Q: One loop of this target, a glutaredoxin from Pseudodesulfovibrio, holds out a leucine toward a 78-residue minibinder. How does the binder meet it?

Target: MAEVVIYGKPACPHTQKALNAYPEAEFRDVLASSQFLEESLHFSGGQRRIPVILKNGEPSIGFNGGS

Starting binder: SLRERGLRRLARFARREVRENPFDKESALALVNGAFAVLHRLFPDSAERRRAMERVYEAVKGHPVVGEIFKLAMEFDQ

Structure prediction before any mutation:
């Protein structure tokens, strides 16, 4: 299991910044999978905000204050 | 302007692609992600980009796969 998981979309600049900061992160595209979309919304409390970053299962919304 | 010309070119391209492409989720995803990469490049300001993305959405909204993915992408655009 990856230590860092990032939910987002490829064209989002803040998603890209998060992926650059965690090059070994597992990327989950919320546009590609209804399951990834539902997971992202679960962790964000229903907010349509990305990236959502799991660090060892602990979620946070945004990267460096950007979402 | 060059930015406005780019947007018109993107909308025209997207309209042609949705008319000519078969239903394929992978191709639809690629089209939407590519369109948003262009939208972010042309319109880094979120308010301007919101208006621009709505114009591209008008070109694709009739396609049952691309339209839905594009709409979802707009909802996540900040």

A: That leucine, target L31, lies against binder L29 on helix 2 and L72 and A73 on helix 4. Nearby, binder F76 nestles among target V30, L37, R48, R49 and I50, while binder E75 and D77 form salt bridges with target R48 and K9, respectively. All structures and binding effects here come from computation, not from measurement.

Q: In which direction does L72M + F76L push predicted binding?

A: Steeply downward. On helix 4, L72 touched target L31 and L37 beside the ring of F76, and now the binder has no reliable placement. Nonpolar character alone seems insufficient, though either edit could be responsible.

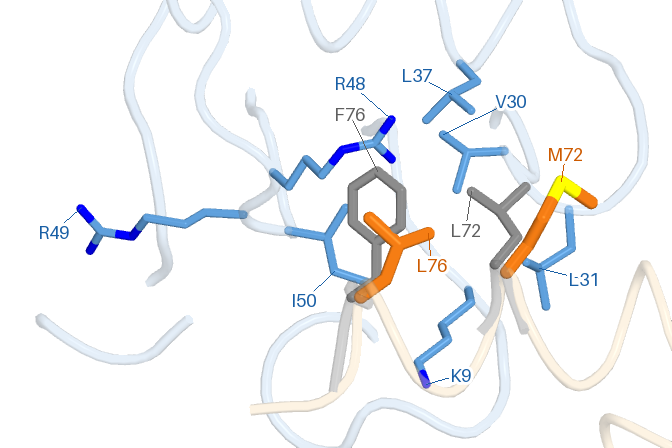
L72M + F76L, with old side chains gray, new ones orange and target residues, including L31, L37 and I50, blue. Only one of the repeated predictions is pictured each time, with dashes for its possible hydrogen bonds; a bond that most other predictions lack is treated as absent in the text.

Q: What do you predict for target engagement after D24N + L29A?

A: Probably stronger engagement, so this design becomes the running best. A29 keeps the leucine's contacts with target L31 and A32, while binder loop position 24 makes no lasting contact either way. Binder N33 gains a hydrogen bond to target D29, and binder K25 trades its bond to the target's A32 backbone for contact with S33 and S34. The smaller alanine may let helix 2 settle closer, but its effect is not isolated.

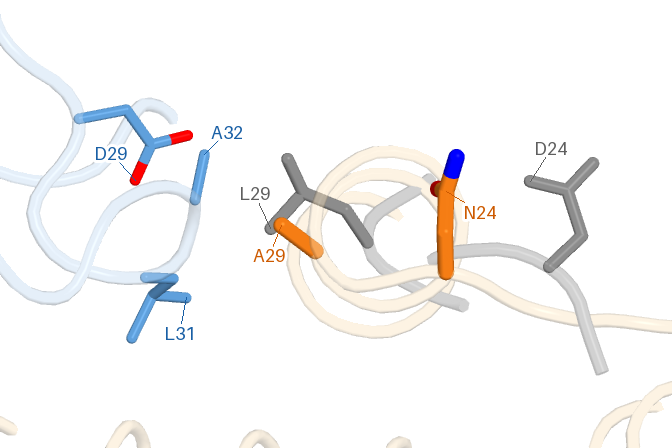
D24N + L29A with target D29, L31 and A32.

Q: Is the binder worse than the running best after A73M + F76W?

A: Yes, it is predicted to bind far worse. A73 touched target L31, and F76 occupied the neighbouring pocket. Both grow, and no dependable complex emerges, which suggests crowding.

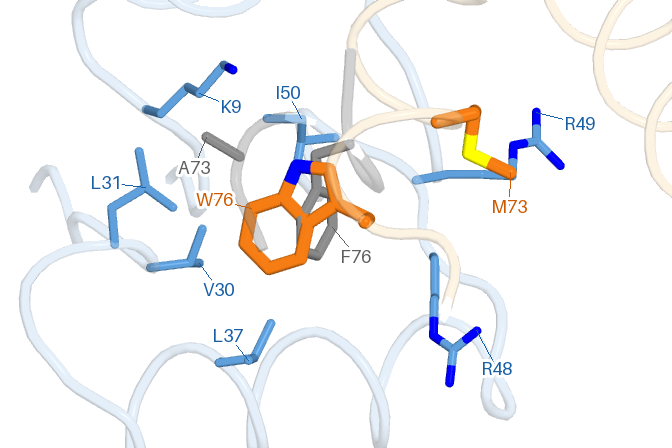
A73M + F76W with target V30, L31, L37 and I50.

Q: How does K25I + N33H compare with the running best?

A: It is predicted to underperform badly. On helix 2, K25 hydrogen-bonded to target S34, and N33 to target D29. Isoleucine's side chain cannot make such a bond and histidine has a different reach, which may be why the binder's position becomes uncertain.

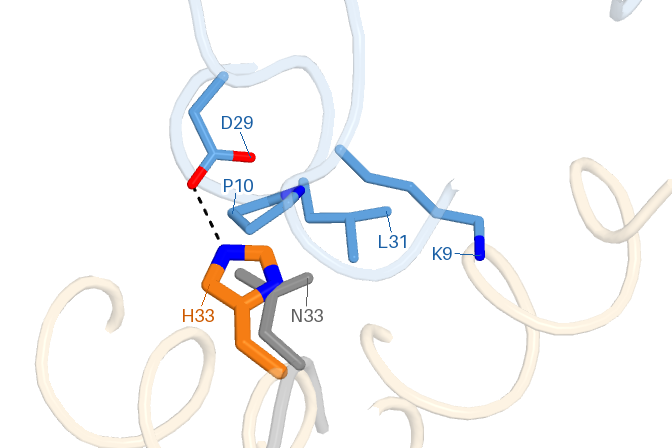
N33H with target K9, P10, D29 and L31.

Q: What would you expect from L72F + A73E?

A: Expect much weaker binding. Both old side chains lay against target L31, and the new design finds no convincing fit. A bulky ring and a carboxylate plausibly sit poorly around that leucine.

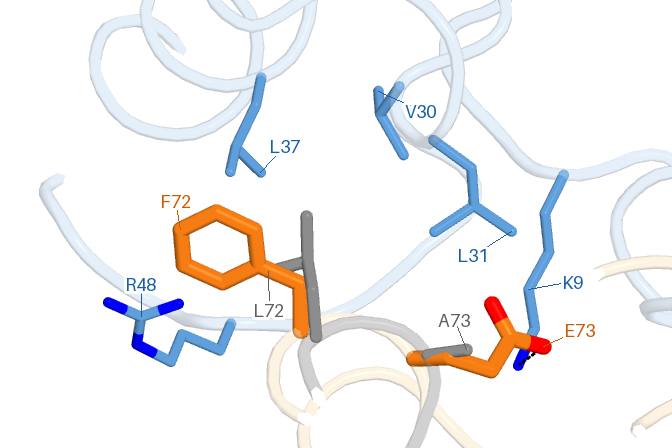
L72F + A73E with target V30, L31 and L37.

Q: Is binding impaired by N33H + E75H?

A: Yes, severely in the prediction, with no trustworthy bound arrangement. Binder N33 met target P10 and D29, and binder E75 paired with target R48. A mostly neutral histidine cannot replace that salt bridge, though either edit may matter.

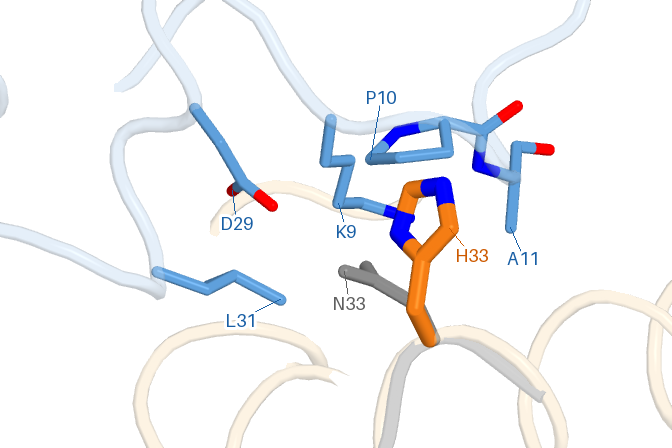
N33H, laid onto the earlier design's pose, with target P10 and D29.

Q: Which way does N33D + F76M move binding?

A: Far downward, as modelled, and the new contacts cannot be read reliably. Aspartate would put a negative charge beside target D29, where the amide made a hydrogen bond, and methionine removes the ring from the pocket. Both could contribute.

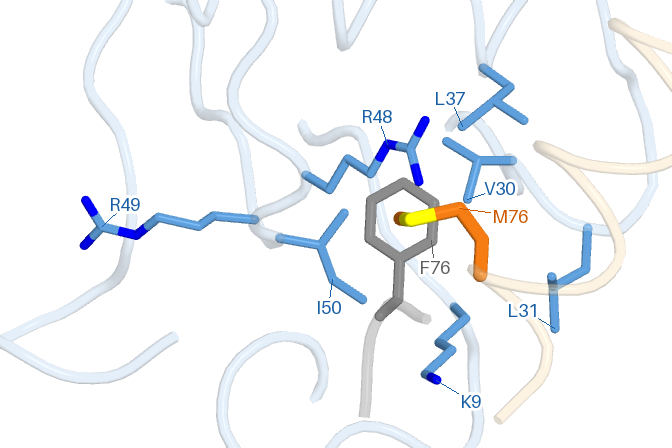
F76M with target V30, L37, R48 and I50.

Q: What is the predicted consequence of F76M + D77T?

A: Probably weaker engagement. M76 keeps target L37, R48 and I50 but loses the ring's contacts with K9, V30 and R49. Position 77, in the binder's tail, only grazes target K9 before and after. Binder E75 and Q78 also lose packing, and a new hydrogen bond from binder H40 to the target's A11 backbone apparently does not compensate.

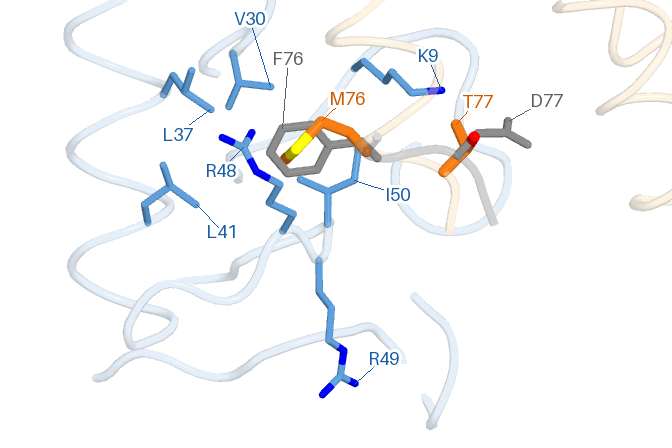
F76M + D77T with target K9, L37, R48 and I50.

Q: Does F76I + Q78H make a worse binder than the running best?

A: Yes, far worse by prediction. I76 keeps target K9, R48 and I50 but misses V30, L37 and R49, and binder E75 loses packing against R48. In the tail, H78 retains contact with target S67, bonds to its backbone and reaches R49. Those gains seem too little to offset an underfilled pocket.

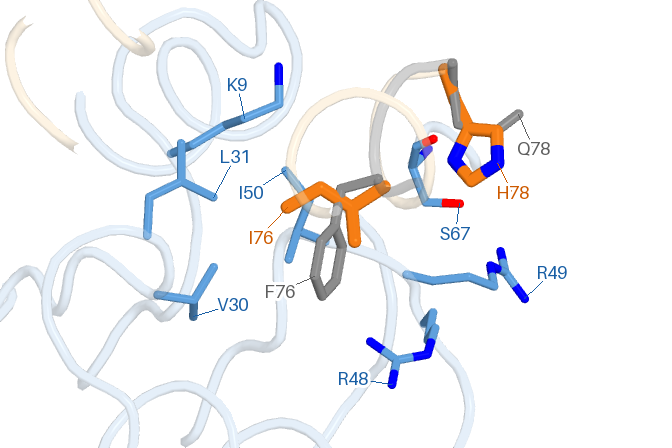
F76I + Q78H with target R48, R49, I50 and S67.

Q: How do you rate E4L + M53E against the running best?

A: It is predicted to outperform it, and both edits carry forward. Neither position, on binder helices 1 and 3, holds a steady target contact before or after, and binder Q78 loses its contact with target S67. The contacts do not explain the gain.

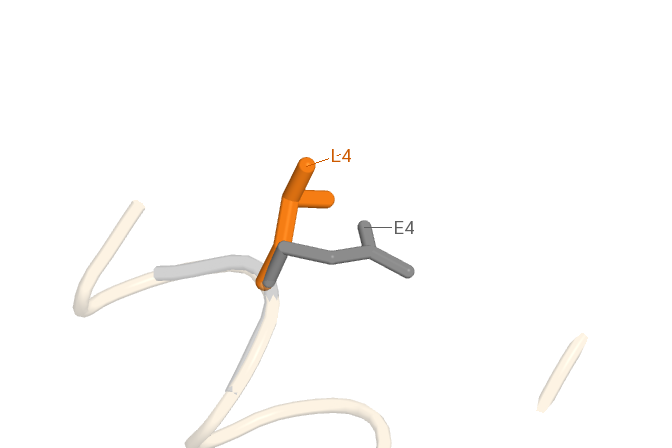
E4L, with no target residue near enough to draw.

Q: What should I expect with K25P + F36Y?

A: Expect weaker binding. K25 lay along target A32, S33 and S34, bonding to S34, whereas proline only brushes L31 and A32. Binder position 36, also on helix 2, skims target K9 and A11 with either ring. Binder H40 gains target A11, but binder I69 leaves L31. Losing lysine's reach is a plausible cause.

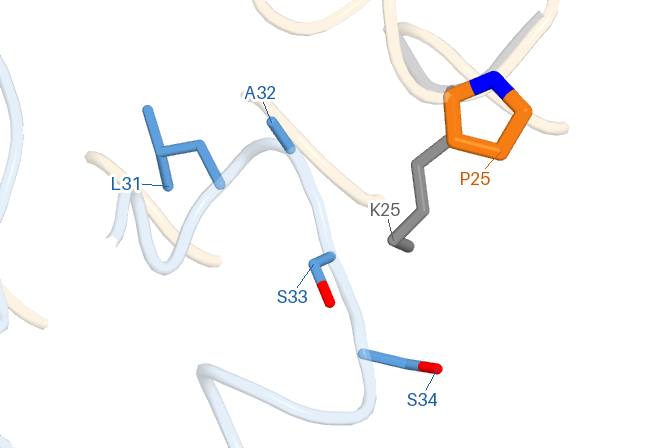
K25P with target L31, A32, S33 and S34.

Q: Does F36L + A73Y impair binding?

A: Yes, the computed loss is large, with no clear docking position. F36 hardly met target K9 and A11, but A73 sat directly against target L31, where a tyrosine may simply lack room.

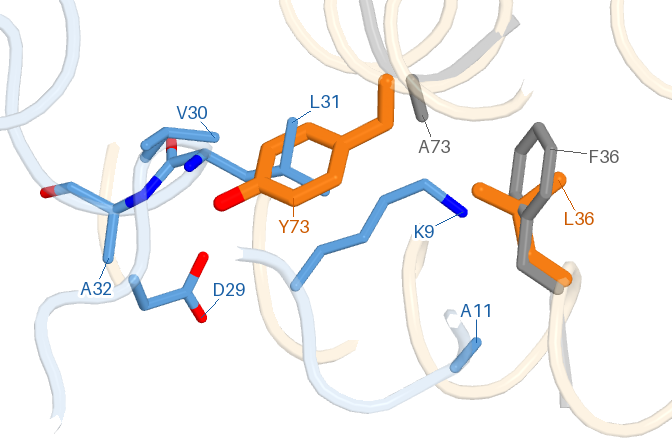
F36L + A73Y, laid onto the earlier design's pose, with target K9, A11 and L31.

Q: Where does I69A + F76L push binding?

A: Downward, in the prediction. On helix 4, A69 scarcely reaches target L31, which isoleucine touched, and L76 keeps only target R48 and I50. Binder K25 also loses its bond to target S34. Binder V32 and Q78 pick up target L31 and S67, but that seemingly cannot repay the lost packing.

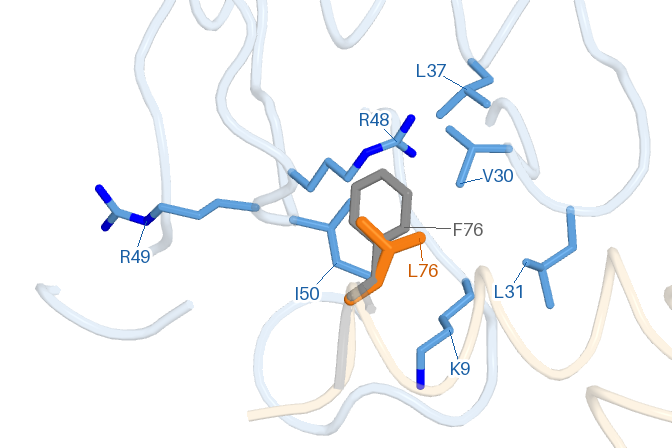
F76L with target V30, L37, R48 and I50.

Q: What happens to predicted engagement with I69L + F76S?

A: It probably becomes much weaker, and the binder finds no settled position. Leucine reshapes a contact with target L31, while a small polar serine would leave the phenylalanine's pocket largely empty.

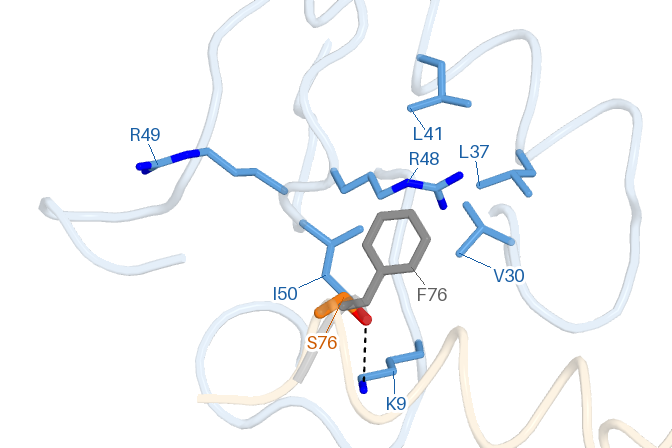
F76S with target V30, L37, L41 and I50.

Q: Is the design worse after A29I + F36Y?

A: Yes, its modelled binding is far worse. I29 still touches target L31 and A32, and Y36 remains marginal. However, binder I69 loses L31, and binder K25 gives up target S33 and the S34 hydrogen bond, returning to the A32 backbone. K25 made that bond when binder position 29 was leucine, so bulk there may shift helix 2, although F36Y is not excluded.

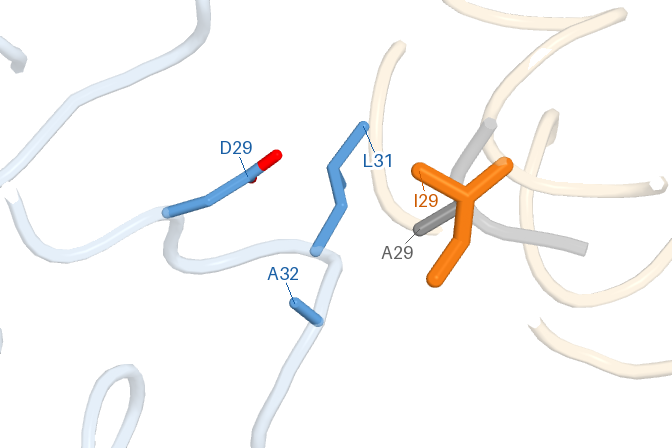
A29I with target D29, L31 and A32.

Q: How does N33D + F76N measure up to the running best?

A: It is expected to fall far short, and no credible complex forms. Binder D33 may repel target D29, the amide's former partner, while N76 offers a short polar group where a ring met target V30, L37 and I50.

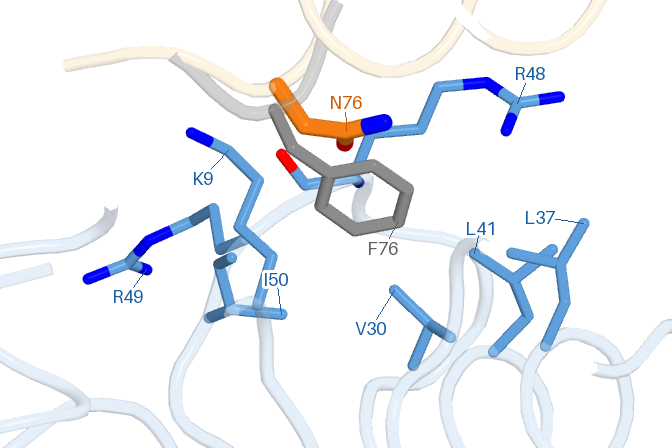
F76N, laid onto the earlier design's pose, with target V30, L37 and I50.

Q: What would you expect if V32A + H40Y were applied?

A: Expect weaker binding. On helix 2, position 32 only skims target L31 either way, while Y40 extends histidine's contact with target P13 to A11 and C12. Target K9 loses its salt bridge with binder D77 and bonds to the backbone of binder A73. That exchange may cost more than the larger ring adds.

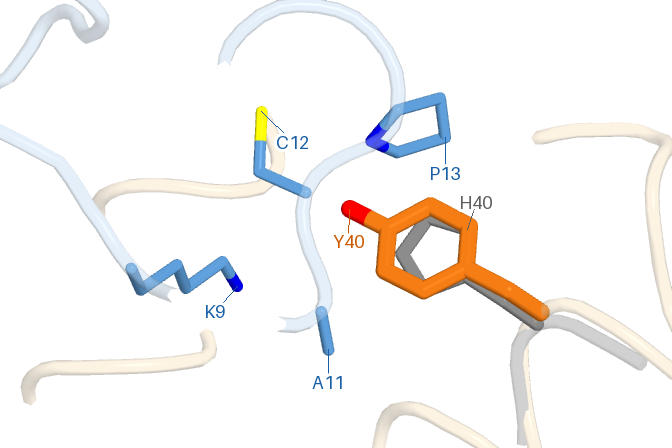
H40Y with target K9, A11, C12 and P13.

Q: Is binding impaired by K25R + F76M?

A: No, it is predicted to be about preserved, and the running best stays. R25 still lies along target A32, S33 and S34, replacing the S34 hydrogen bond with bonds to the V30 and L31 backbone. M76 loses target L37 and R49, and binder E75 loses packing against R48. Arginine may be offsetting a poorer pocket fit.

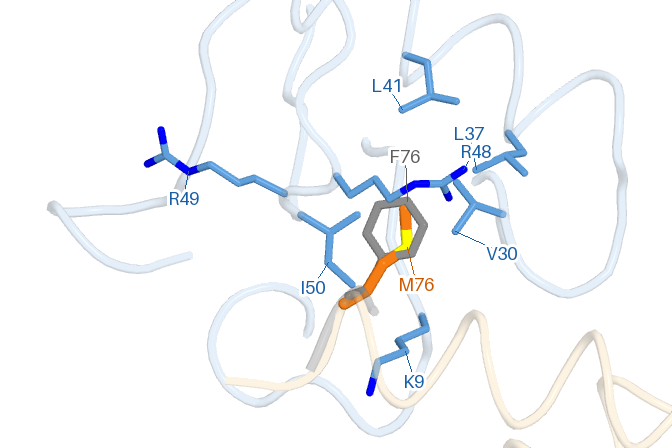
F76M with target V30, L37, R48 and I50.

Q: Which design is best overall?

A: The one carrying D24N + L29A and E4L + M53E. It is predicted to bind far better than the start, with a confidently modelled interface.

Its sequence: SLRLRGLRRLARFARREVRENPFNKESAAALVNGAFAVLHRLFPDSAERRRAEERVYEAVKGHPVVGEIFKLAMEFDQ

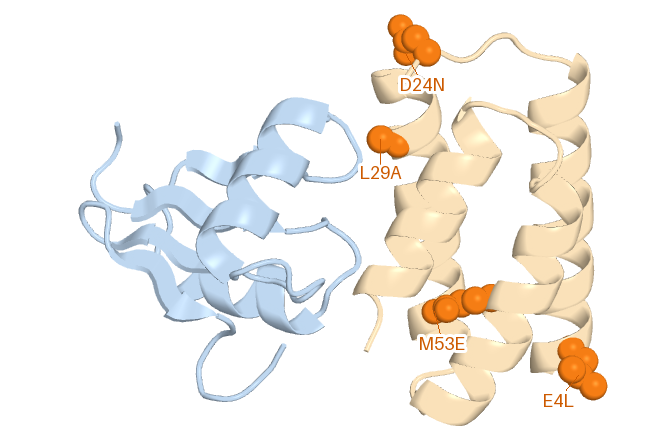
The final complex, with the target pale blue, the binder pale orange and side chains that differ from the start as orange spheres.

Q: What does this target want from a binder?

A: The predictions favor close nonpolar packing around target L31, supplied by small alanines at binder positions 29 and 73 and by aliphatic I69 and L72. They favor phenylalanine at binder position 76, against target V30, L37, R48, R49 and I50. Every design replacing it falls behind, except the one pairing methionine with K25R.

Around that core, they favor a long hydrogen-bond donor at binder position 25, a neutral amide at 33 facing target D29, histidine at 40 against target P13, and acids at 75 and 77 for target R48 and K9. They disfavor bulk at binder positions 29 and 73, negative charge facing target D29 or L31, and small polar residues at binder position 76. Because the edits all come in pairs, each single-position preference remains an inference.